Biochemist: The target is a GntR family transcriptional regulator from Micrococcales: MERVKRLPAITPESTGSAEIADKVRELILTGHFTPGEQVNEVHLASQLNLSRTPLREALQRLSQEGLLTGKRNRGLFMIELTKDDVGEIYRTRELLELTAAETITSRSAKRRQEVSARLVKIAMLLPEATAARDWASICRLDLRFHTKLVAEAGNSRLFRAYTTLAAESLICMRDLEGSYPTPGAWRDDHLAIAGMIASGSMDEVRSVLRKHLSAP

The starting design is a 93-residue minibinder: SKEEELAKAVKGFVNGFKIFLENSPEDHSETIQKLIELKDKLAKIIIKAGGNAEKAIEEARKLIEKEFAGVDEKIRSALISVVVNKIKGFYAQ

The predicted pose of the binder on its target:
Amino acid sequence: MERVKRLPAITPESTGSAEIADKVRELILTGHFTPGEQVNEVHLASQLNLSRTPLREALQRLSQEGLLTGKRNRGLFMIELTKDDVGEIYRTRELLELTAAETITSRSAKRRQEVSARLVKIAMLLPEATAARDWASICRLDLRFHTKLVAEAGNSRLFRAYTTLAAESLICMRDLEGSYPTPGAWRDDHLAIAGMIASGSMDEVRSVLRKHLSAP
Amino acid sequence: SKEEELAKAVKGFVNGFKIFLENSPEDHSETIQKLIELKDKLAKIIIKAGGNAEKAIEEARKLIEKEFAGVDEKIRSALISVVVNKIKGFYAQ
């Protein structure tokens, strides 16, 4: 007797919650909302000229990403990261990224070089963004590099854990813009990290990556 | 020592740059071979400079301009920029 699956019919939505989430995420990351601000679904739907159902789905997606947080009295709030939160995020990134690097550096030279080639493609985009002082692009490229590093370890659970930090990592880096001193003090370690991965020098990768991720 | 740490980091940068060129659609075989030799020469410059960032930068730029004179100007300039910026960033901490 065949196994019977019963699935409900799916009615296509006229407006994509993923597209709405992308637009709201960009507004959050570019500072259009105050950290800790309460999100009123009705007001936001009105301001964006959106129907409530796809907006609610988009807000739920953003909450899963860590950009919004719920409180006991039934409300969503824009994330507000304390210095302790930032420290926890960077320590967690360090743990996950070092685990990925260790996995990659234990591979054959050919496999390490293939990973490094994909990483240098991202790393080589950073000099132009740095010269243009385009902090938003620097932050996105930095996260793209480190996310790719973790993805290359081939451990889907490690990658999934890492991506839960992606939105918060961007907020951390956005908030650090004023902490960089003069031009030329910017520490772009990404090309070196990729090169050390290719050579299999895990002790050197560990040293540079820890320094890169432990900004004062 | 700090100079040994920086030398290792700069060798990593040069290796990453080499890998970038190896994966370019253009043939960079001669440039790649020069990059293999450059790593140790830059490490010696950094150690000899003994923490003097300006000296290390001047000597590294001079070395790259000399050894890569026949290399495409865009590639030579990019290599100089990466190495110089790494040295600057290391000592500006």

Where do they meet?

Structural biologist: Binder helix 1 lies across a mostly helical patch that includes the target's Val120, Met124, Leu191 and Ala192. Binder helix 4 also reaches the site, which is bordered by the target's charged Arg187, Asp189, Glu204 and Lys211. All structures and binding outcomes here are predicted, not measured.

Biochemist: What does Ala9Glu do in helix 1, where the alanine grazes the target's Ala192 and Met196?

Structural biologist: Predicted affinity increases, and this mutant becomes the working design. Glu9 forms salt bridges with the target's Arg187 and Lys211 and rests against Met196 and Val208. These gains probably outweigh the like charges now close together: binder Glu9 and target Asp189, binder Lys86 and target Arg187.

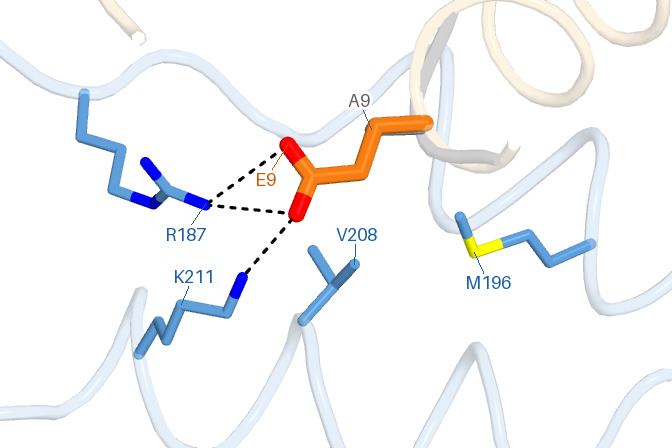
Ala9Glu, with the old side chain gray, the new one orange, and target Arg187, Met196, Val208 and Lys211 blue. These views use one predicted model apiece and draw its polar contacts as dashes; the text follows the consensus of the predictions, so the two can differ.

Biochemist: Binder Ile19 sits against target Ser116, Ala117 and Val120. What about Ile19Phe?

Structural biologist: Predicted affinity is far lower, and no reliable binding arrangement emerges. The ring may be too bulky for this spot, so Ile19 stays.

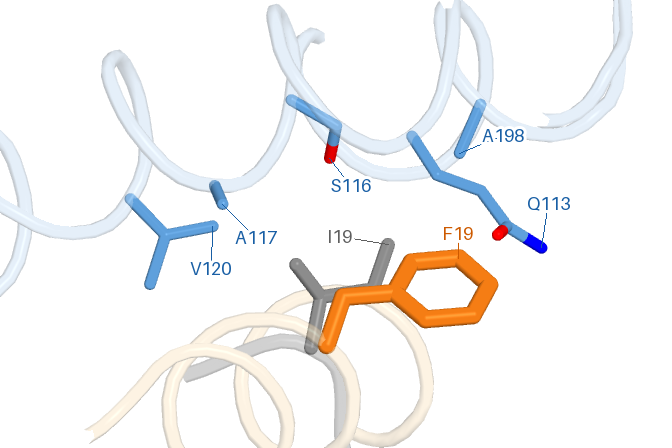
Ile19Phe beside target Ser116, Ala117 and Val120.

Biochemist: And Phe20Tyr next door, where the ring contacts target Val120 and Met124?

Structural biologist: The predicted effect is positive, and Tyr20 is kept. It touches the same residues, so the contacts don't explain the hydroxyl's benefit.

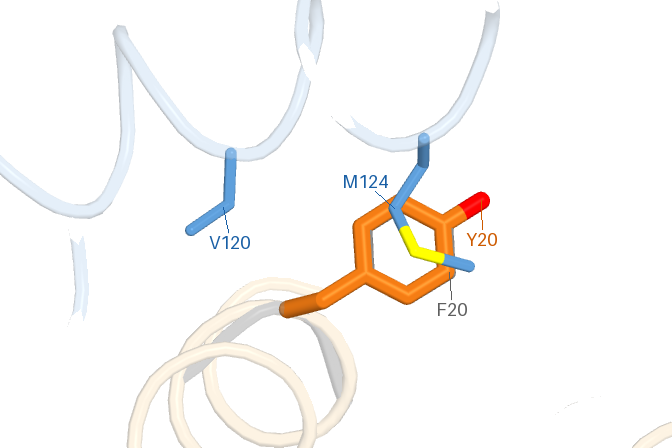
Phe20Tyr with target Val120 and Met124.

Biochemist: What if Tyr20Ile replaces that ring on Val120 and Met124?

Structural biologist: Predicted affinity decreases sharply, with the binder's placement uncertain. A shorter, branched side chain probably cannot cover the same surface.

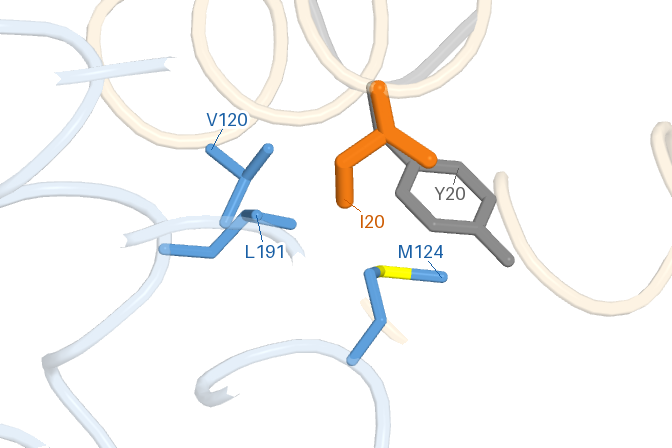
Tyr20Ile laid onto the earlier pose, with target Val120, Met124 and Leu191.

Biochemist: Gly16 in helix 1 lightly brushes target Val120, Leu191 and Gly195. How does Gly16Leu fare?

Structural biologist: The predicted effect is strongly negative, and the complex has no dependable model. Glycine probably permits a close approach that leucine obstructs.

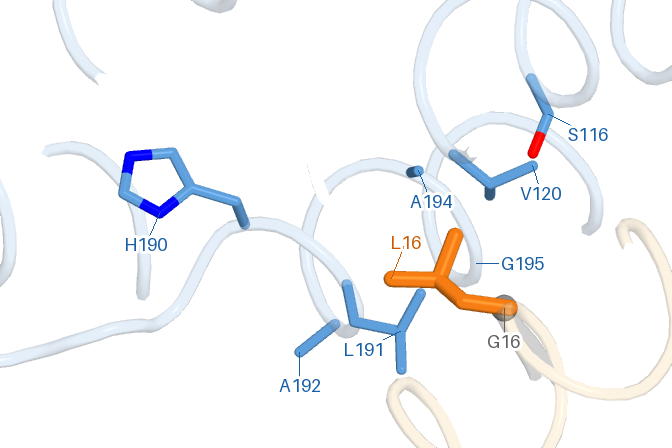
Gly16Leu laid onto the earlier pose, with target Val120, Leu191 and Gly195.

Biochemist: The working design still has Tyr20 against target Val120 and Met124. What does Tyr20Leu give?

Structural biologist: Much lower predicted affinity, again without a trustworthy pose. Together with isoleucine, this suggests that the position needs an aromatic ring's shape as well as hydrophobicity.

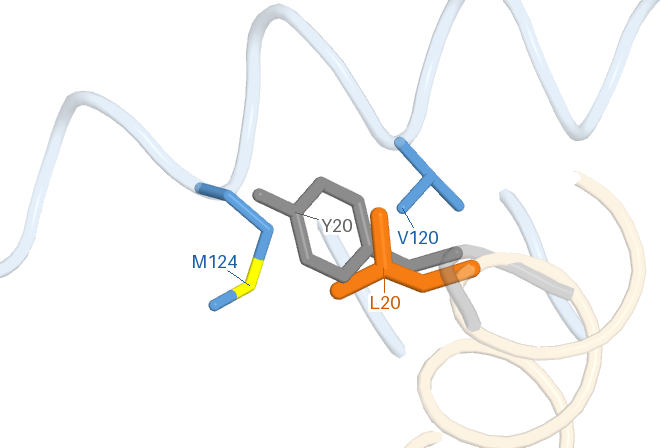
Tyr20Leu with target Val120 and Met124.

Biochemist: In helix 4, Phe90 only skims target Lys211. What about Phe90Met?

Structural biologist: Predicted affinity decreases, so Phe90 remains. Methionine makes equally little contact, but binder Glu9 loses its bridge to target Arg187, and binder Ile19 loses target Val120. The effect may be indirect, through how the helices sit.

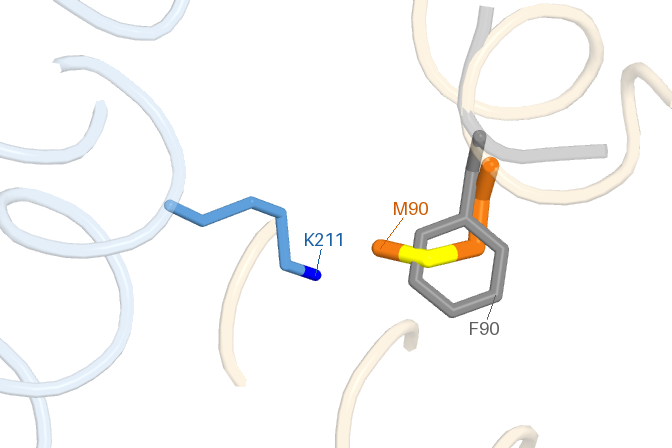
Phe90Met near target Lys211.

Biochemist: Phe13 in helix 1 lies against target Asp189, Leu191 and Ala192. What happens with Phe13Leu?

Structural biologist: Predicted affinity is higher, and Leu13 joins the working design. It keeps Leu191 and Ala192 while leaving the charged Asp189, perhaps a better match for a nonpolar side chain. Binder Ile19 loses target Val120 here too, so that loss alone is unlikely to explain the previous mutant.

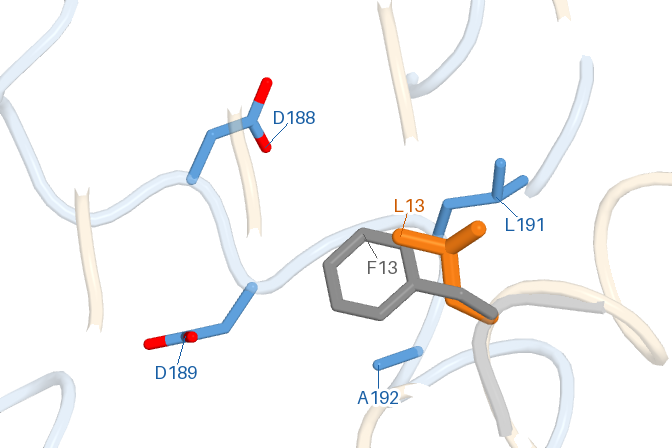
Phe13Leu with target Asp189, Leu191 and Ala192.

Biochemist: That leaves binder Ile19 on target Ser116 and Ala117. And Ile19Asn?

Structural biologist: There is a large decrease in predicted affinity. Asn19 hydrogen-bonds to Ser116 but gives up the packing, and the bond probably cannot repay that loss. Isoleucine is retained.

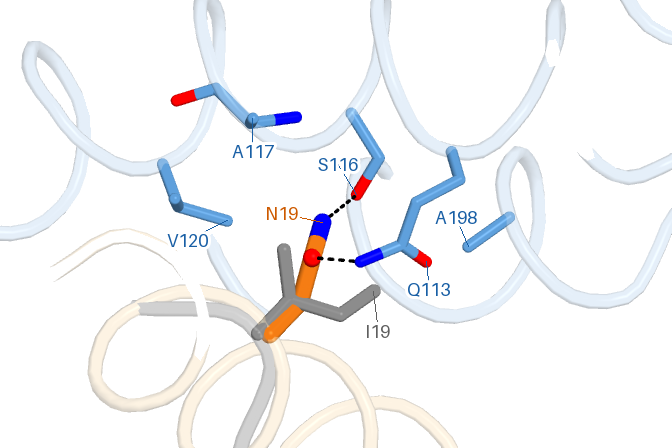
Ile19Asn beside target Ser116, Ala117 and Val120.

Biochemist: Gly89 in helix 4 has only marginal contact with target Arg187. What does Gly89Trp do?

Structural biologist: Predicted affinity is about the same, so the mutation is left out. Trp89 hydrogen-bonds to the target backbone at Gly184 and Trp186 and lies along Ala185, Trp186 and Arg187. These added contacts bring no evident benefit.

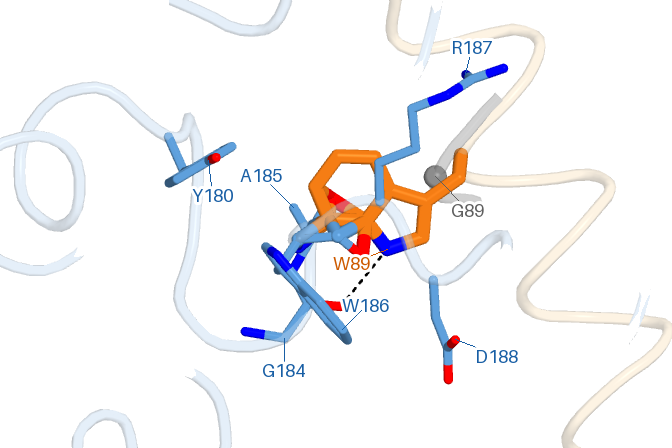
Gly89Trp with target Gly184, Ala185, Trp186 and Arg187.

Biochemist: Back at binder Gly16, just touching target Val120, Leu191 and Gly195, what about Gly16Ile?

Structural biologist: The predicted effect is negative. The binder adopts a different pose, with Ile16 against target Gln113, Ser116, Ala117 and Ala198. As with leucine, the original arrangement seems to lack room, and Gly16 stays.

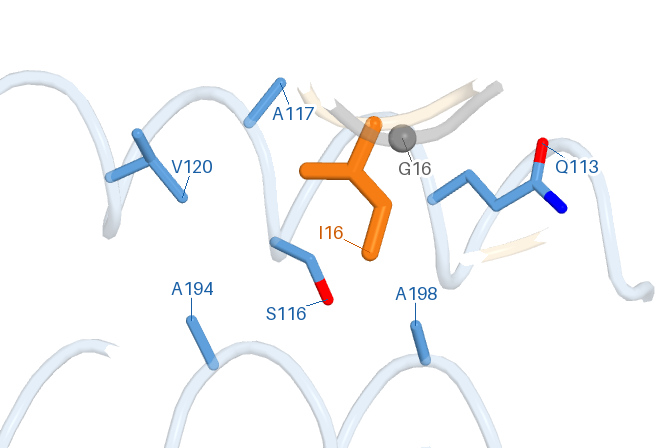
Gly16Ile, with the old binder laid onto the new pose near target Gln113, Ser116, Ala117 and Ala198.

Biochemist: Binder Phe90 now grazes target Arg187 and Lys211. How does Phe90Trp compare?

Structural biologist: Predicted affinity hardly changes, and Phe90 is kept. The larger ring packs against both residues. Given the methionine result, either aromatic ring may supply the support needed here.

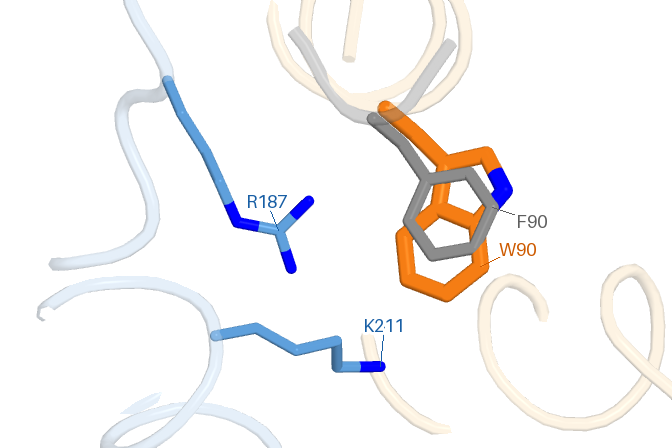
Phe90Trp with target Arg187 and Lys211.

Biochemist: Asn15 in helix 1 touches target Gly195 and hydrogen-bonds to its backbone. What about Asn15Thr?

Structural biologist: The predicted effect is roughly neutral. Threonine keeps the packing without the hydrogen bond, suggesting that the bond contributes little. The working design keeps Asn15.

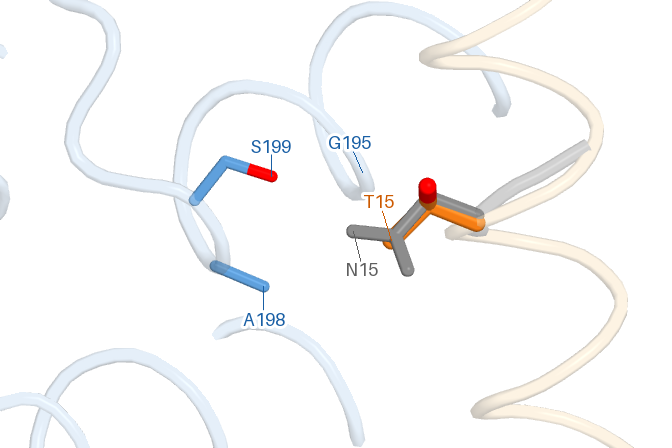
Asn15Thr near target Gly195, Ala198 and Ser199.

Biochemist: Gly12, on the same helix, brushes target Leu191, Ala192, Gly195 and Met196. What does Gly12His do?

Structural biologist: It leaves predicted affinity about level and is not adopted. His12 contacts Ala192, Gly195, Met196 and Glu204 on the target, hydrogen-bonding to the last. However, binder Lys8 loses Glu204 and binder Asn15 loses its bond to Gly195, so gains and losses may cancel.

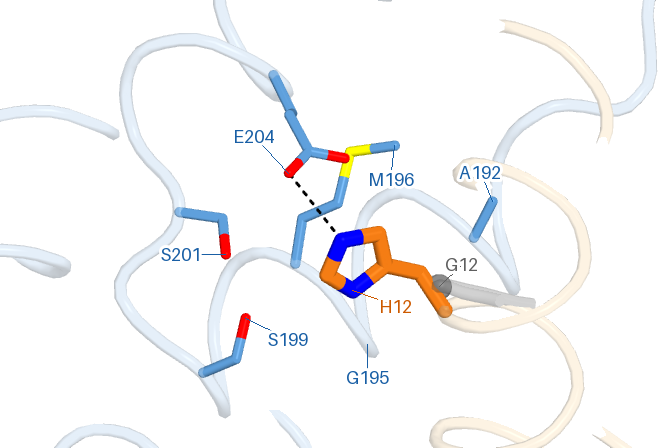
Gly12His with target Ala192, Gly195, Met196 and Glu204.

Biochemist: And Gly12Asn, from the same lightly contacting glycine?

Structural biologist: Predicted affinity is again essentially unchanged, so Gly12 remains. Asn12 meets target Ala192 and Met196 and hydrogen-bonds to Glu204, while binder Asn15 again loses its bond. There seems to be room here, with little reward for filling it.

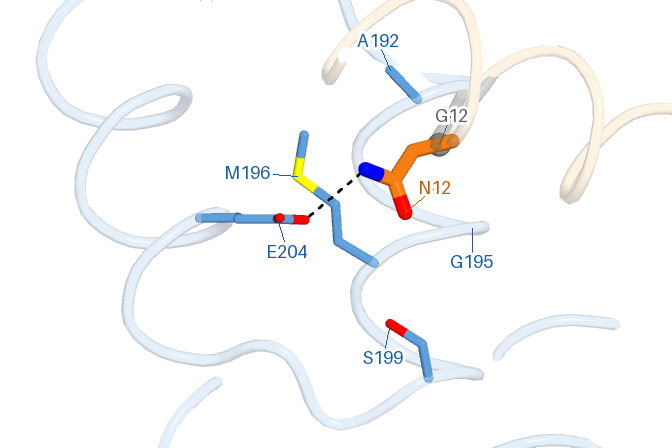
Gly12Asn with target Ala192, Met196 and Glu204.

Biochemist: Which design ranks highest overall?

Structural biologist: The one combining Ala9Glu, Phe13Leu and Phe20Tyr: SKEEELAKEVKGLVNGFKIYLENSPEDHSETIQKLIELKDKLAKIIIKAGGNAEKAIEEARKLIEKEFAGVDEKIRSALISVVVNKIKGFYAQ

Its predicted affinity is far higher than the starting design's, and its interface is modelled with confidence.

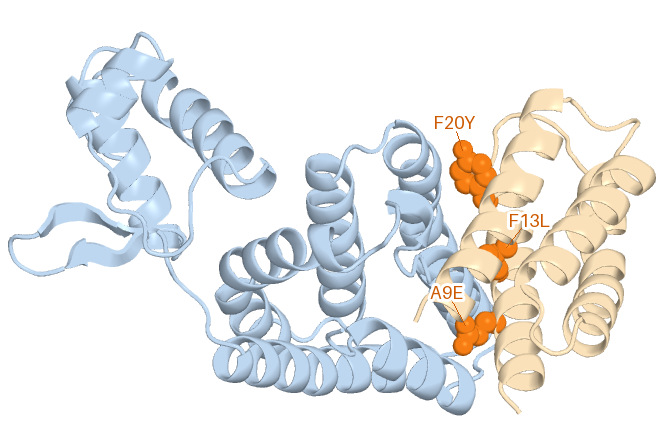
The final complex, with the target pale blue, the binder pale orange, and side chains changed from the start as orange spheres.

Biochemist: So what does this target want from a binder?

Structural biologist: The predictions favor an interface carried mainly by helix 1. That means glutamate at 9 to pair with target Arg187 and Lys211, leucine at 13 on Leu191 and Ala192, isoleucine at 19 against Ser116 and Ala117, and an aromatic ring at 20, preferably tyrosine, over Val120 and Met124. Binder Phe17 and Val82 add nonpolar packing, though no mutant tests them. Glycine is favored at 16 and an aromatic residue at 90.

The predictions argue against bulk at 16, a large ring or polar amide at 19, branched aliphatic residues at 20, and methionine at 90. Extra contacts from positions 12, 89 and 90 are tolerated but bring no predicted gain in affinity.